# Designing a minibinder for ketohydroxyglutarate aldolase

How can a helical protein cover a surface where greasy side chains lie among charges and exposed backbone? Burying nonpolar groups is usually favorable, but polar groups that lose their water need new partners. This site on ketohydroxyglutarate aldolase from Pseudonocardiaceae poses that problem for a 94-residue minibinder. All structures here are predictions, and every change in binding is computed from them, not measured.

Target sequence: MPKIMVSIADGSMADVPGIVEDLRRAGLAVDDVFEALGTVTGAIATDAVGALMAVPGVKAIKWQRDDHRPVD

Starting binder: SMLQRILDDHLAKLLAAGTVREFRRAFKDFKRELKKVQNMKVPEKNKVYVRGLGHNLVFDLIDLNFLVKKPEIKEIIFEQQNYLDSFMKNFLSQ

A model of the two together, with the target as the first chain:
Amino acid sequence: MPKIMVSIADGSMADVPGIVEDLRRAGLAVDDVFEALGTVTGAIATDAVGALMAVPGVKAIKWQRDDHRPVD
Amino acid sequence: SMLQRILDDHLAKLLAAGTVREFRRAFKDFKRELKKVQNMKVPEKNKVYVRGLGHNLVFDLIDLNFLVKKPEIKEIIFEQQNYLDSFMKNFLSQ
Repeated sequence: MPKIMVSIADGSMADVPGIVEDLRRAGLAVDDVFEALGTVTGAIATDAVGALMAVPGVKAIKWQRDDHRPVD
Repeated sequence: SMLQRILDDHLAKLLAAGTVREFRRAFKDFKRELKKVQNMKVPEKNKVYVRGLGHNLVFDLIDLNFLVKKPEIKEIIFEQQNYLDSFMKNFLSQ
């Protein structure tokens, strides 16, 4: 499943836990939550991404990039 | 601003880093620099902008973590994501 980053709208920061549950219901397999920064990471089936954009409080979704250099 | 410079400098160090030791050193330096500004009050009118600076860096750290293959480096980057989130919680609450 593709990896994504979800940005939470500034006006919704008080309800990040509730938005995370809504994202889970929409099909996001949540990896990490950064409440103060308004960022949620996870994996989702490609055909379910549209449902994430419909969750109230979601500002934007960004796909995992693969154009950065490997680090090791 | 001082915070913006600290965050920009840190990202530049991480993008240039190639070893576990360099990632650990960068994180140590980052924490030291953040401690210098941790007690500054952010005027309410600036809080959205300041949160945006932290938000942009954590996005870049998440991208970097996805691209890095070594588990040890992934852990160091993940610790930095959490450190930054905790720092911003306190920094914006003052």

At the start, binder helices 3 and 4 face the target's strands, the neighboring loops and a helical stretch at E35, A36 and L37. Each mutant carries one or more replacements in the binder and is compared with the baseline, the best design so far.

## L84M

L84, in binder helix 4, rests against target L37. What happens when methionine takes its place?

Result: Predicted affinity is lower, and leucine stays. The model cannot place this mutant with confidence, so its contacts are uncertain. Branched leucine may fit against L37 better than a more flexible chain does.

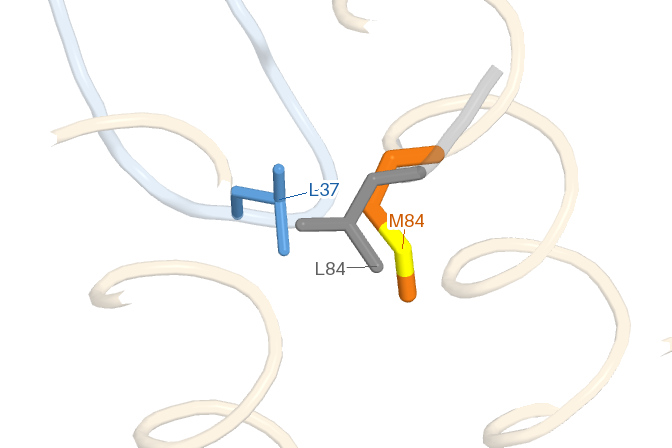
L84M beside target L37, with the old side chain gray, the new one orange and the target's residues blue. Each close-up shows one of several predicted models, with close polar atoms joined by dashes; the text follows the consensus of the predictions, so the two can differ.

## K70Y

K70 lies in a binder loop and only grazes target D72. Does exchanging its positive charge for an aromatic ring matter?

Result: Predicted binding is about the same, and the baseline stands. Tyrosine finds no lasting partner, which suggests that the glancing contact of lysine contributes little.

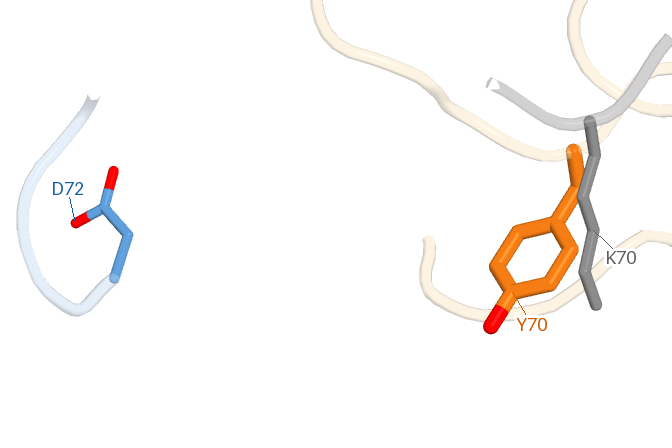
K70Y with target D72.

## H55R

H55, in binder helix 3, lies against target S7 and hydrogen-bonds to S7, T39 and the backbone of L37. How does arginine fare here?

Result: Predicted affinity is far higher, and H55R enters the baseline. R55 still lies against target S7 and hydrogen-bonds to the backbone of I8 and L37, although it comes close to the like charge of target K59. Binder R51 also gains a salt bridge with target D10 and contact with L37. A flexible chain may settle here more easily than the histidine ring, helping its neighbor engage too.

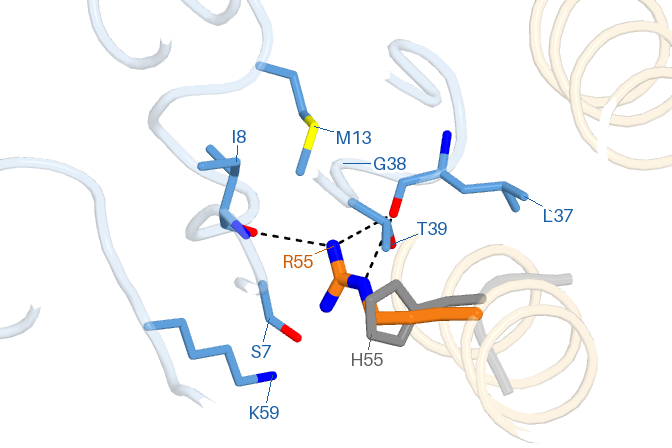
H55R among target S7, I8, L37, T39 and K59.

## K70N + M88I

In this baseline, binder loop residue K70 has no stable contact, while M88 in helix 4 touches target L37. What follows from asparagine at 70 and isoleucine at 88?

Result: The pair is predicted to weaken binding and is dropped. N70 remains unengaged, I88 still touches L37, and binder K89 now meets target A36. The contacts do not explain the loss. Isoleucine branches near the backbone and may suit the helix less well, but either replacement could be responsible.

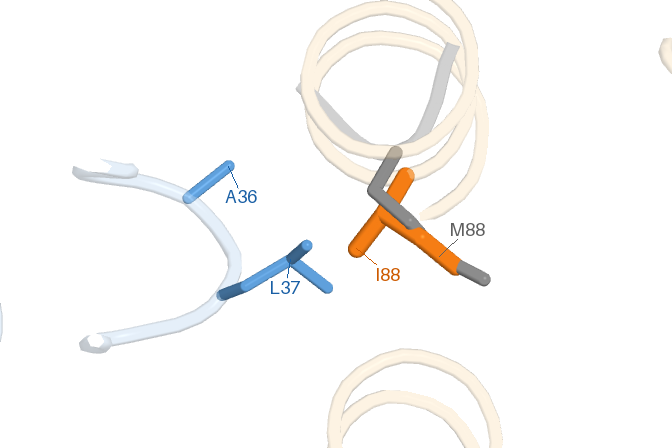
M88I beside target A36 and L37.

## V68T

V68 occupies a binder loop and has no regular partner on the target. What does threonine, similar in shape but polar, do there?

Result: The modelled interface deteriorates, so valine is kept. T68 has no regular partner either, leaving no clear explanation in the contacts. The loop may prefer a nonpolar group in this setting.

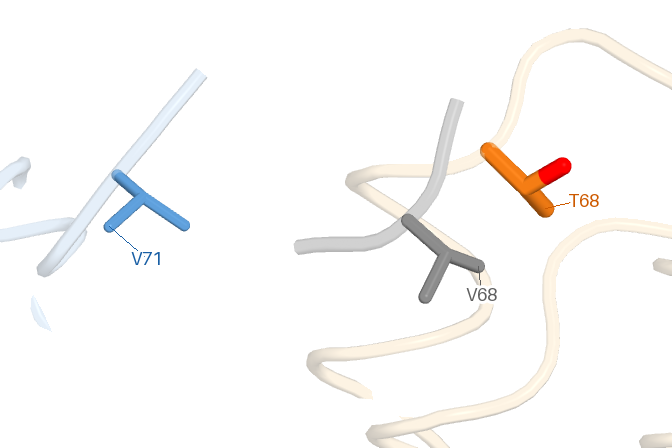
V68T with target V71.

## M88L

Binder M88 meets target L37 from helix 4. How does leucine, another nonpolar residue comfortable in helices, compare?

Result: This mutant is expected to be a weaker binder and is set aside. L88 reaches L37, but binder L84 loses its own contact with that residue. Both mutants with a branched residue at 88 fall behind, suggesting that unbranched methionine shares the space around L37 more easily.

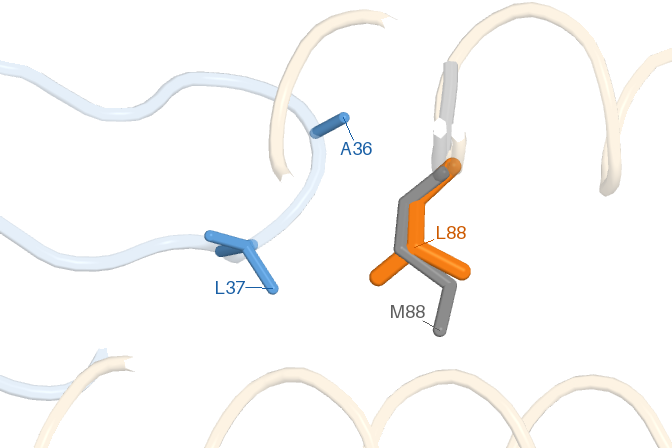
M88L beside target A36 and L37.

## G18R

G18 sits in a binder loop without a persistent target contact. What is the effect of adding a long, positive side chain?

Result: Predicted affinity is essentially unchanged, and glycine remains. Arginine makes no persistent contact either, so its charge probably stays in water.

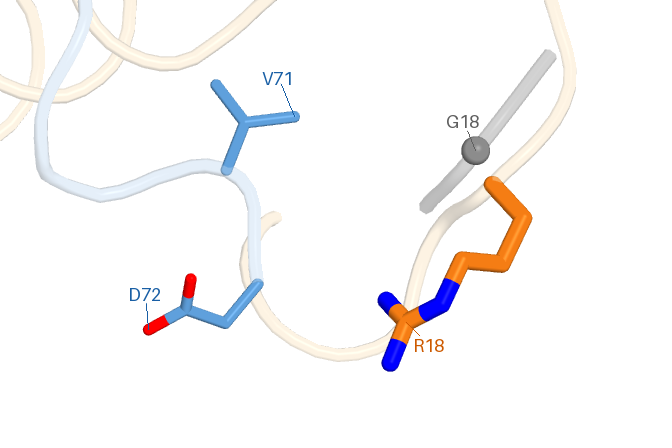
G18R with target V71 and D72.

## F66S

F66, near the end of binder helix 3, leans on target K3 in the current baseline. What happens when its ring gives way to a small serine?

Result: The replacement is predicted to strengthen binding and is carried forward. S66 only brushes target Q64 and R65, while binder L67 gains contact with R65. This part of the target is polar and charged, so the benefit may come from removing an ill-suited aromatic ring.

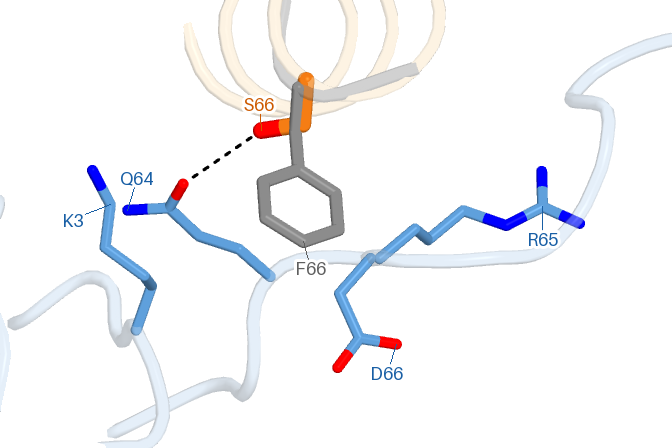
F66S among target K3, Q64, R65 and D66.

## V48A + L67S

Toward opposite ends of binder helix 3, V48 touches target D10 and L67 touches target R65. How does the design respond when both shrink?

Result: The modelled interface improves, and both replacements join the baseline. A48 still touches D10. S67 forms a hydrogen bond involving backbone with target H68 and a backbone-to-backbone bond with R69. Target R69 also gains a backbone hydrogen bond with binder L15 and contact with binder L64. Serine may let this target loop lie closer, though its effect cannot be separated from that of alanine.

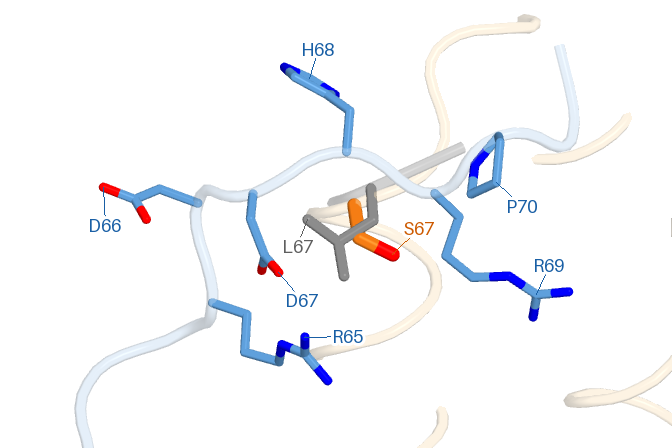
L67S along the target loop from R65 to P70.

## L64I + D85Y

Binder L64, in helix 3, contacts target R69. D85, in helix 4, sits against target F34 and L37 and hydrogen-bonds to the backbone of E35, A36 and L37. What do isoleucine and tyrosine bring?

Result: By the model, this mutant is far less likely to bind, and neither replacement is kept. I64 contacts target H68 and P70 instead, while Y85 touches F34, A36 and L37 but lacks the bond to L37. Despite some new contacts elsewhere, backbone hydrogen bonds disappear between binder L15, R51 and R55 and target R69, A36 and I8, respectively. The bulky tyrosine may disturb the wider fit, although I64 could contribute.

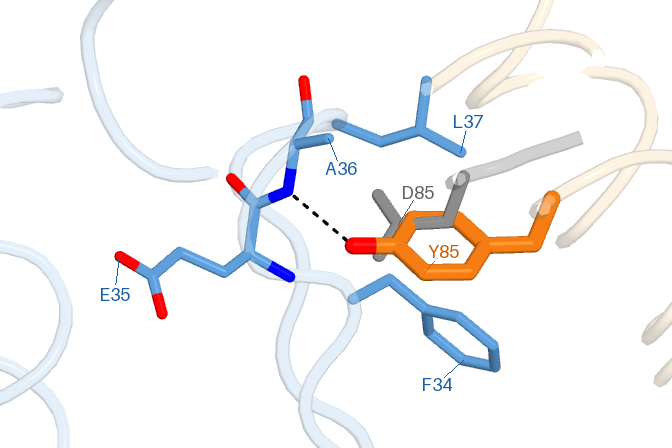
D85Y against target F34, E35, A36 and L37.

## S66G

S66, in binder helix 3, now hydrogen-bonds to target Q64. What happens when the side chain is removed altogether?

Result: Predicted binding holds about level, and serine stays. Glycine has no stable target contact, so the bond to Q64 seems dispensable. This supports the idea that F66S helps mainly by removing phenylalanine.

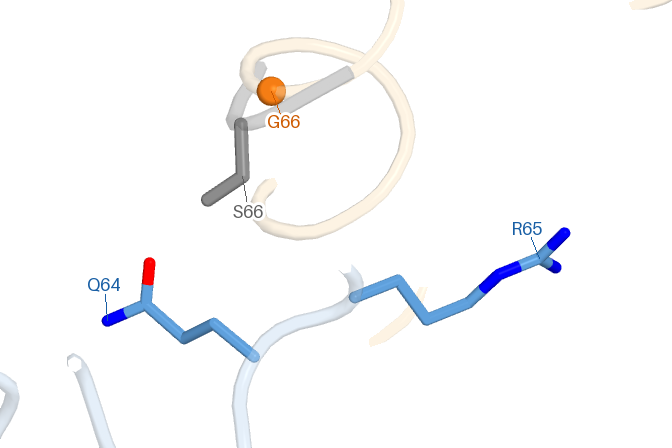
S66G with target Q64 and R65.

## D85N + Q94N

Binder D85 touches target F34 and L37 and bonds to the backbone from E35 to L37, whereas Q94, at the binder's tail, has no firm contact. How does asparagine at both positions fare?

Result: The mutant is expected to bind about as well as the baseline, which is retained. N85 keeps the contact with F34 and the backbone bonds to A36 and L37, and N94 stays free. Compact size and hydrogen bonding appear to matter more at 85 than negative charge.

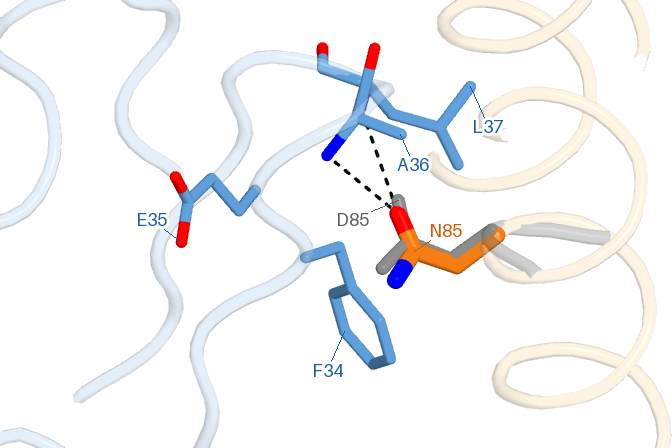
D85N against target F34, E35, A36 and L37.

## F59Y + I73K

F59, in binder helix 3, lies on target M5, T39 and K62. I73, in helix 4, just skims target V71. What comes of adding a hydroxyl at 59 and a charge at 73?

Result: Predicted affinity is far lower, and the pair is discarded. No reliable bound arrangement emerges, so any explanation is tentative. The hydroxyl may be buried without a partner, or lysine may unsettle the binder's helix packing.

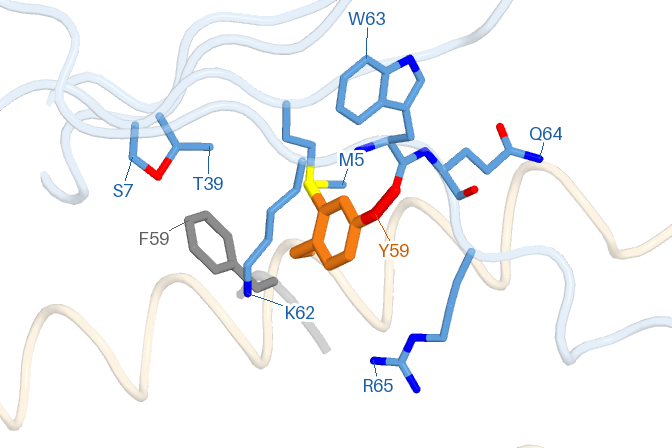
F59Y among target M5, S7, T39 and K62.

## L15I

L15, in binder helix 1, makes a backbone hydrogen bond with target R69. Does moving the branch point of its side chain make a difference?

Result: The modelled interface is about as good as before, and leucine is retained. I15 makes the same bond, as is plausible for an interaction that does not use its side chain.

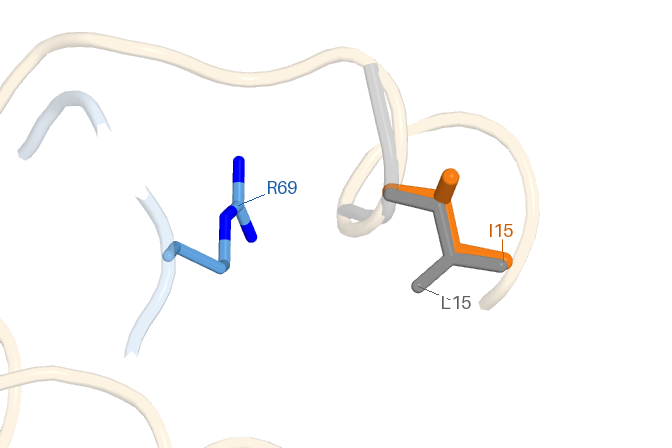
L15I with target R69.

## F59I + F78Y

Binder F59 covers target M5, T39 and K62, while F78 in helix 4 touches target D32. What if the first becomes isoleucine and the second tyrosine?

Result: There is little change in predicted affinity, so the baseline stands. I59 keeps M5 and K62 but loses T39, and Y78 adds a hydrogen bond to its contact with D32. Position 59 may need only a nonpolar side chain, although a loss there could be offset by a gain at 78.

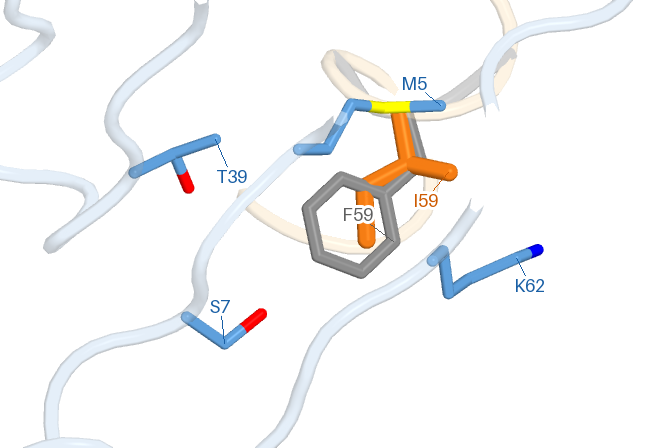
F59I among target M5, S7, T39 and K62.

## V58L + S66R

In binder helix 3, V58 touches target L37 and T39, and S66 hydrogen-bonds to target Q64. What happens when both side chains lengthen?

Result: This mutant is expected to be a stronger binder and becomes the baseline. L58 reaches target F34 as well as L37 and T39, though binder F59 loses contact with T39. R66 lies along target K3, Q64 and D66 and forms a salt bridge with D66. Leucine may fill the nonpolar patch more fully, and arginine, unlike phenylalanine, offers a charged tip to polar surroundings. Neither can be credited alone.

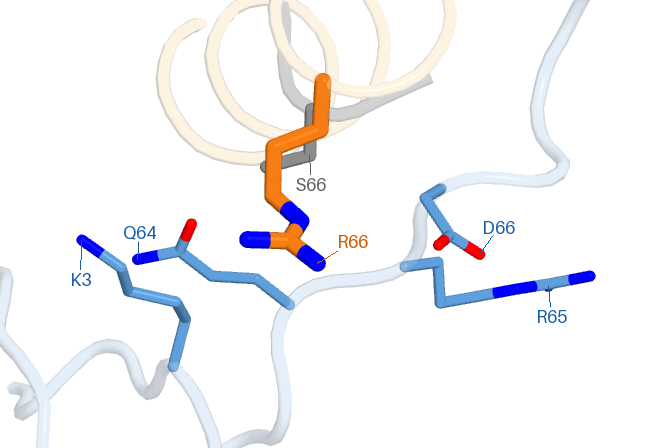
S66R among target K3, Q64, R65 and D66.

## R55I + V68S

Binder R55 rests on target S7 and bonds to the backbone of I8 and L37, close to the positive K59. V68, in a binder loop, now touches target V71. How do isoleucine at 55 and serine at 68 compare?

Result: Predicted binding is much the same, and neither is adopted. I55 touches target L37, and S68 has no lasting contact. Binder S67 gains contact with target D66, while binder A48 loses target D10. Nonpolar contact and relief from charge repulsion may offset the lost bonds, so the benefit of H55R may owe much to removing histidine.

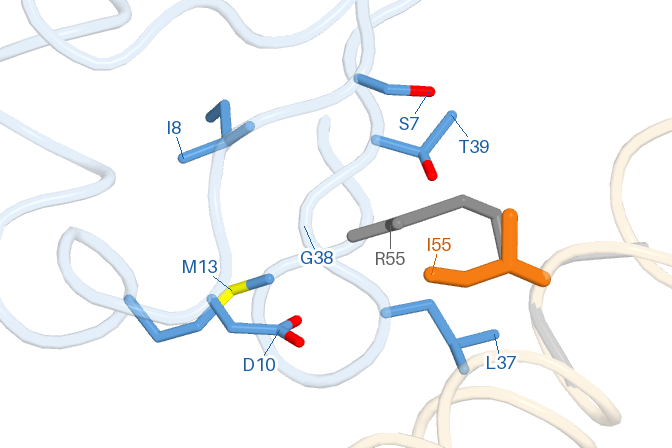
R55I among target S7, I8, D10, L37 and T39.

## I62V + P71K

I62, in binder helix 3, nestles against target M5, T41 and Q64. P71, in helix 4, has no sustained target contact. What follows from trimming the first and replacing the second with lysine?

Result: The modelled interface deteriorates sharply, and the baseline is unchanged. V62 retains only Q64, K71 finds no partner, and the binder shifts on the target. Binder K31 now forms a salt bridge with target D32 and, with binder L34, meets target F34. Meanwhile binder A48, R51 and L58 lose their links to target D10, A36 and L37, respectively. Valine may leave a gap over the strands, or losing proline may alter the start of helix 4.

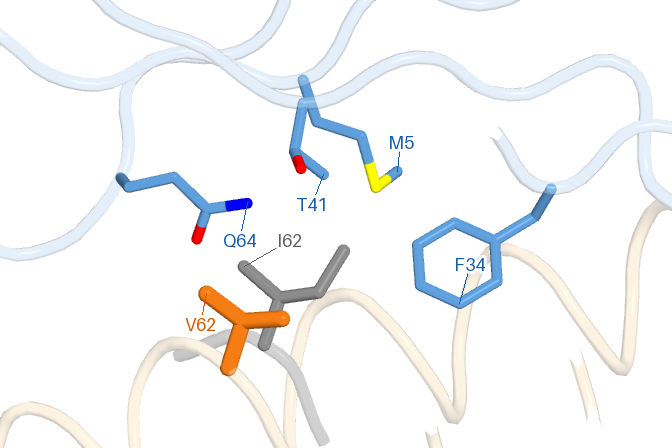
I62V among target M5, F34, T41 and Q64.

## The final design

The best design overall is the V58L + S66R mutant. Relative to the start it carries V48A + H55R + V58L + F66R + L67S. Its predicted affinity is far higher, and its interface is modelled with confidence.

Final binder: SMLQRILDDHLAKLLAAGTVREFRRAFKDFKRELKKVQNMKVPEKNKAYVRGLGRNLLFDLIDLNRSVKKPEIKEIIFEQQNYLDSFMKNFLSQ

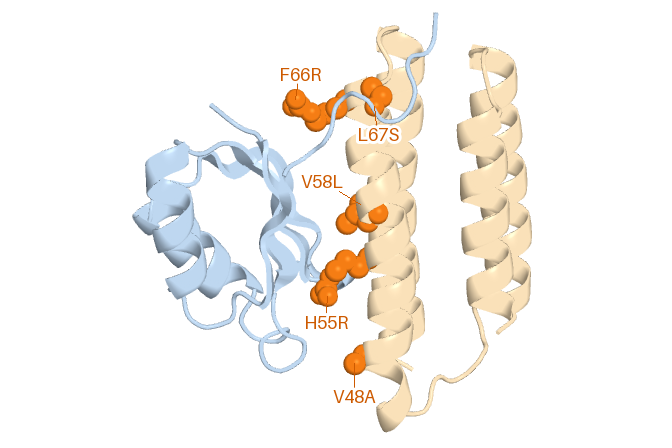
The final complex, with the target pale blue, the binder pale orange and side chains that differ from the start as orange spheres.

## What this target wants from a binder

The predictions favor a nonpolar core on binder helices 3 and 4. Binder L58, L84 and M88 gather around target L37, while binder F59 and I62 cover target M5. Leucine is preferred at 84 and methionine at 88, and isoleucine at 59 is tolerated alongside F78Y.

Around that core, they favor polar partners. Position 85 suits a compact hydrogen-bonding residue, aspartate or asparagine, facing the target backbone at A36 and L37. Binder R51 and R66 pair with target D10 and D66. Small residues at 48 and 67 are favored together, with the binder's backbone holding target R69. At 55, arginine is strongly preferred to histidine, although isoleucine with V68S does comparably well.

The predictions argue against phenylalanine at 66, methionine at 84, branched residues at 88 and threonine at 68. The largest predicted losses come with L64I + D85Y, F59Y + I73K and I62V + P71K. Each pair changes the size or polarity of a central contact, which suggests caution at 85, 59 and 62, though the accompanying replacements may contribute.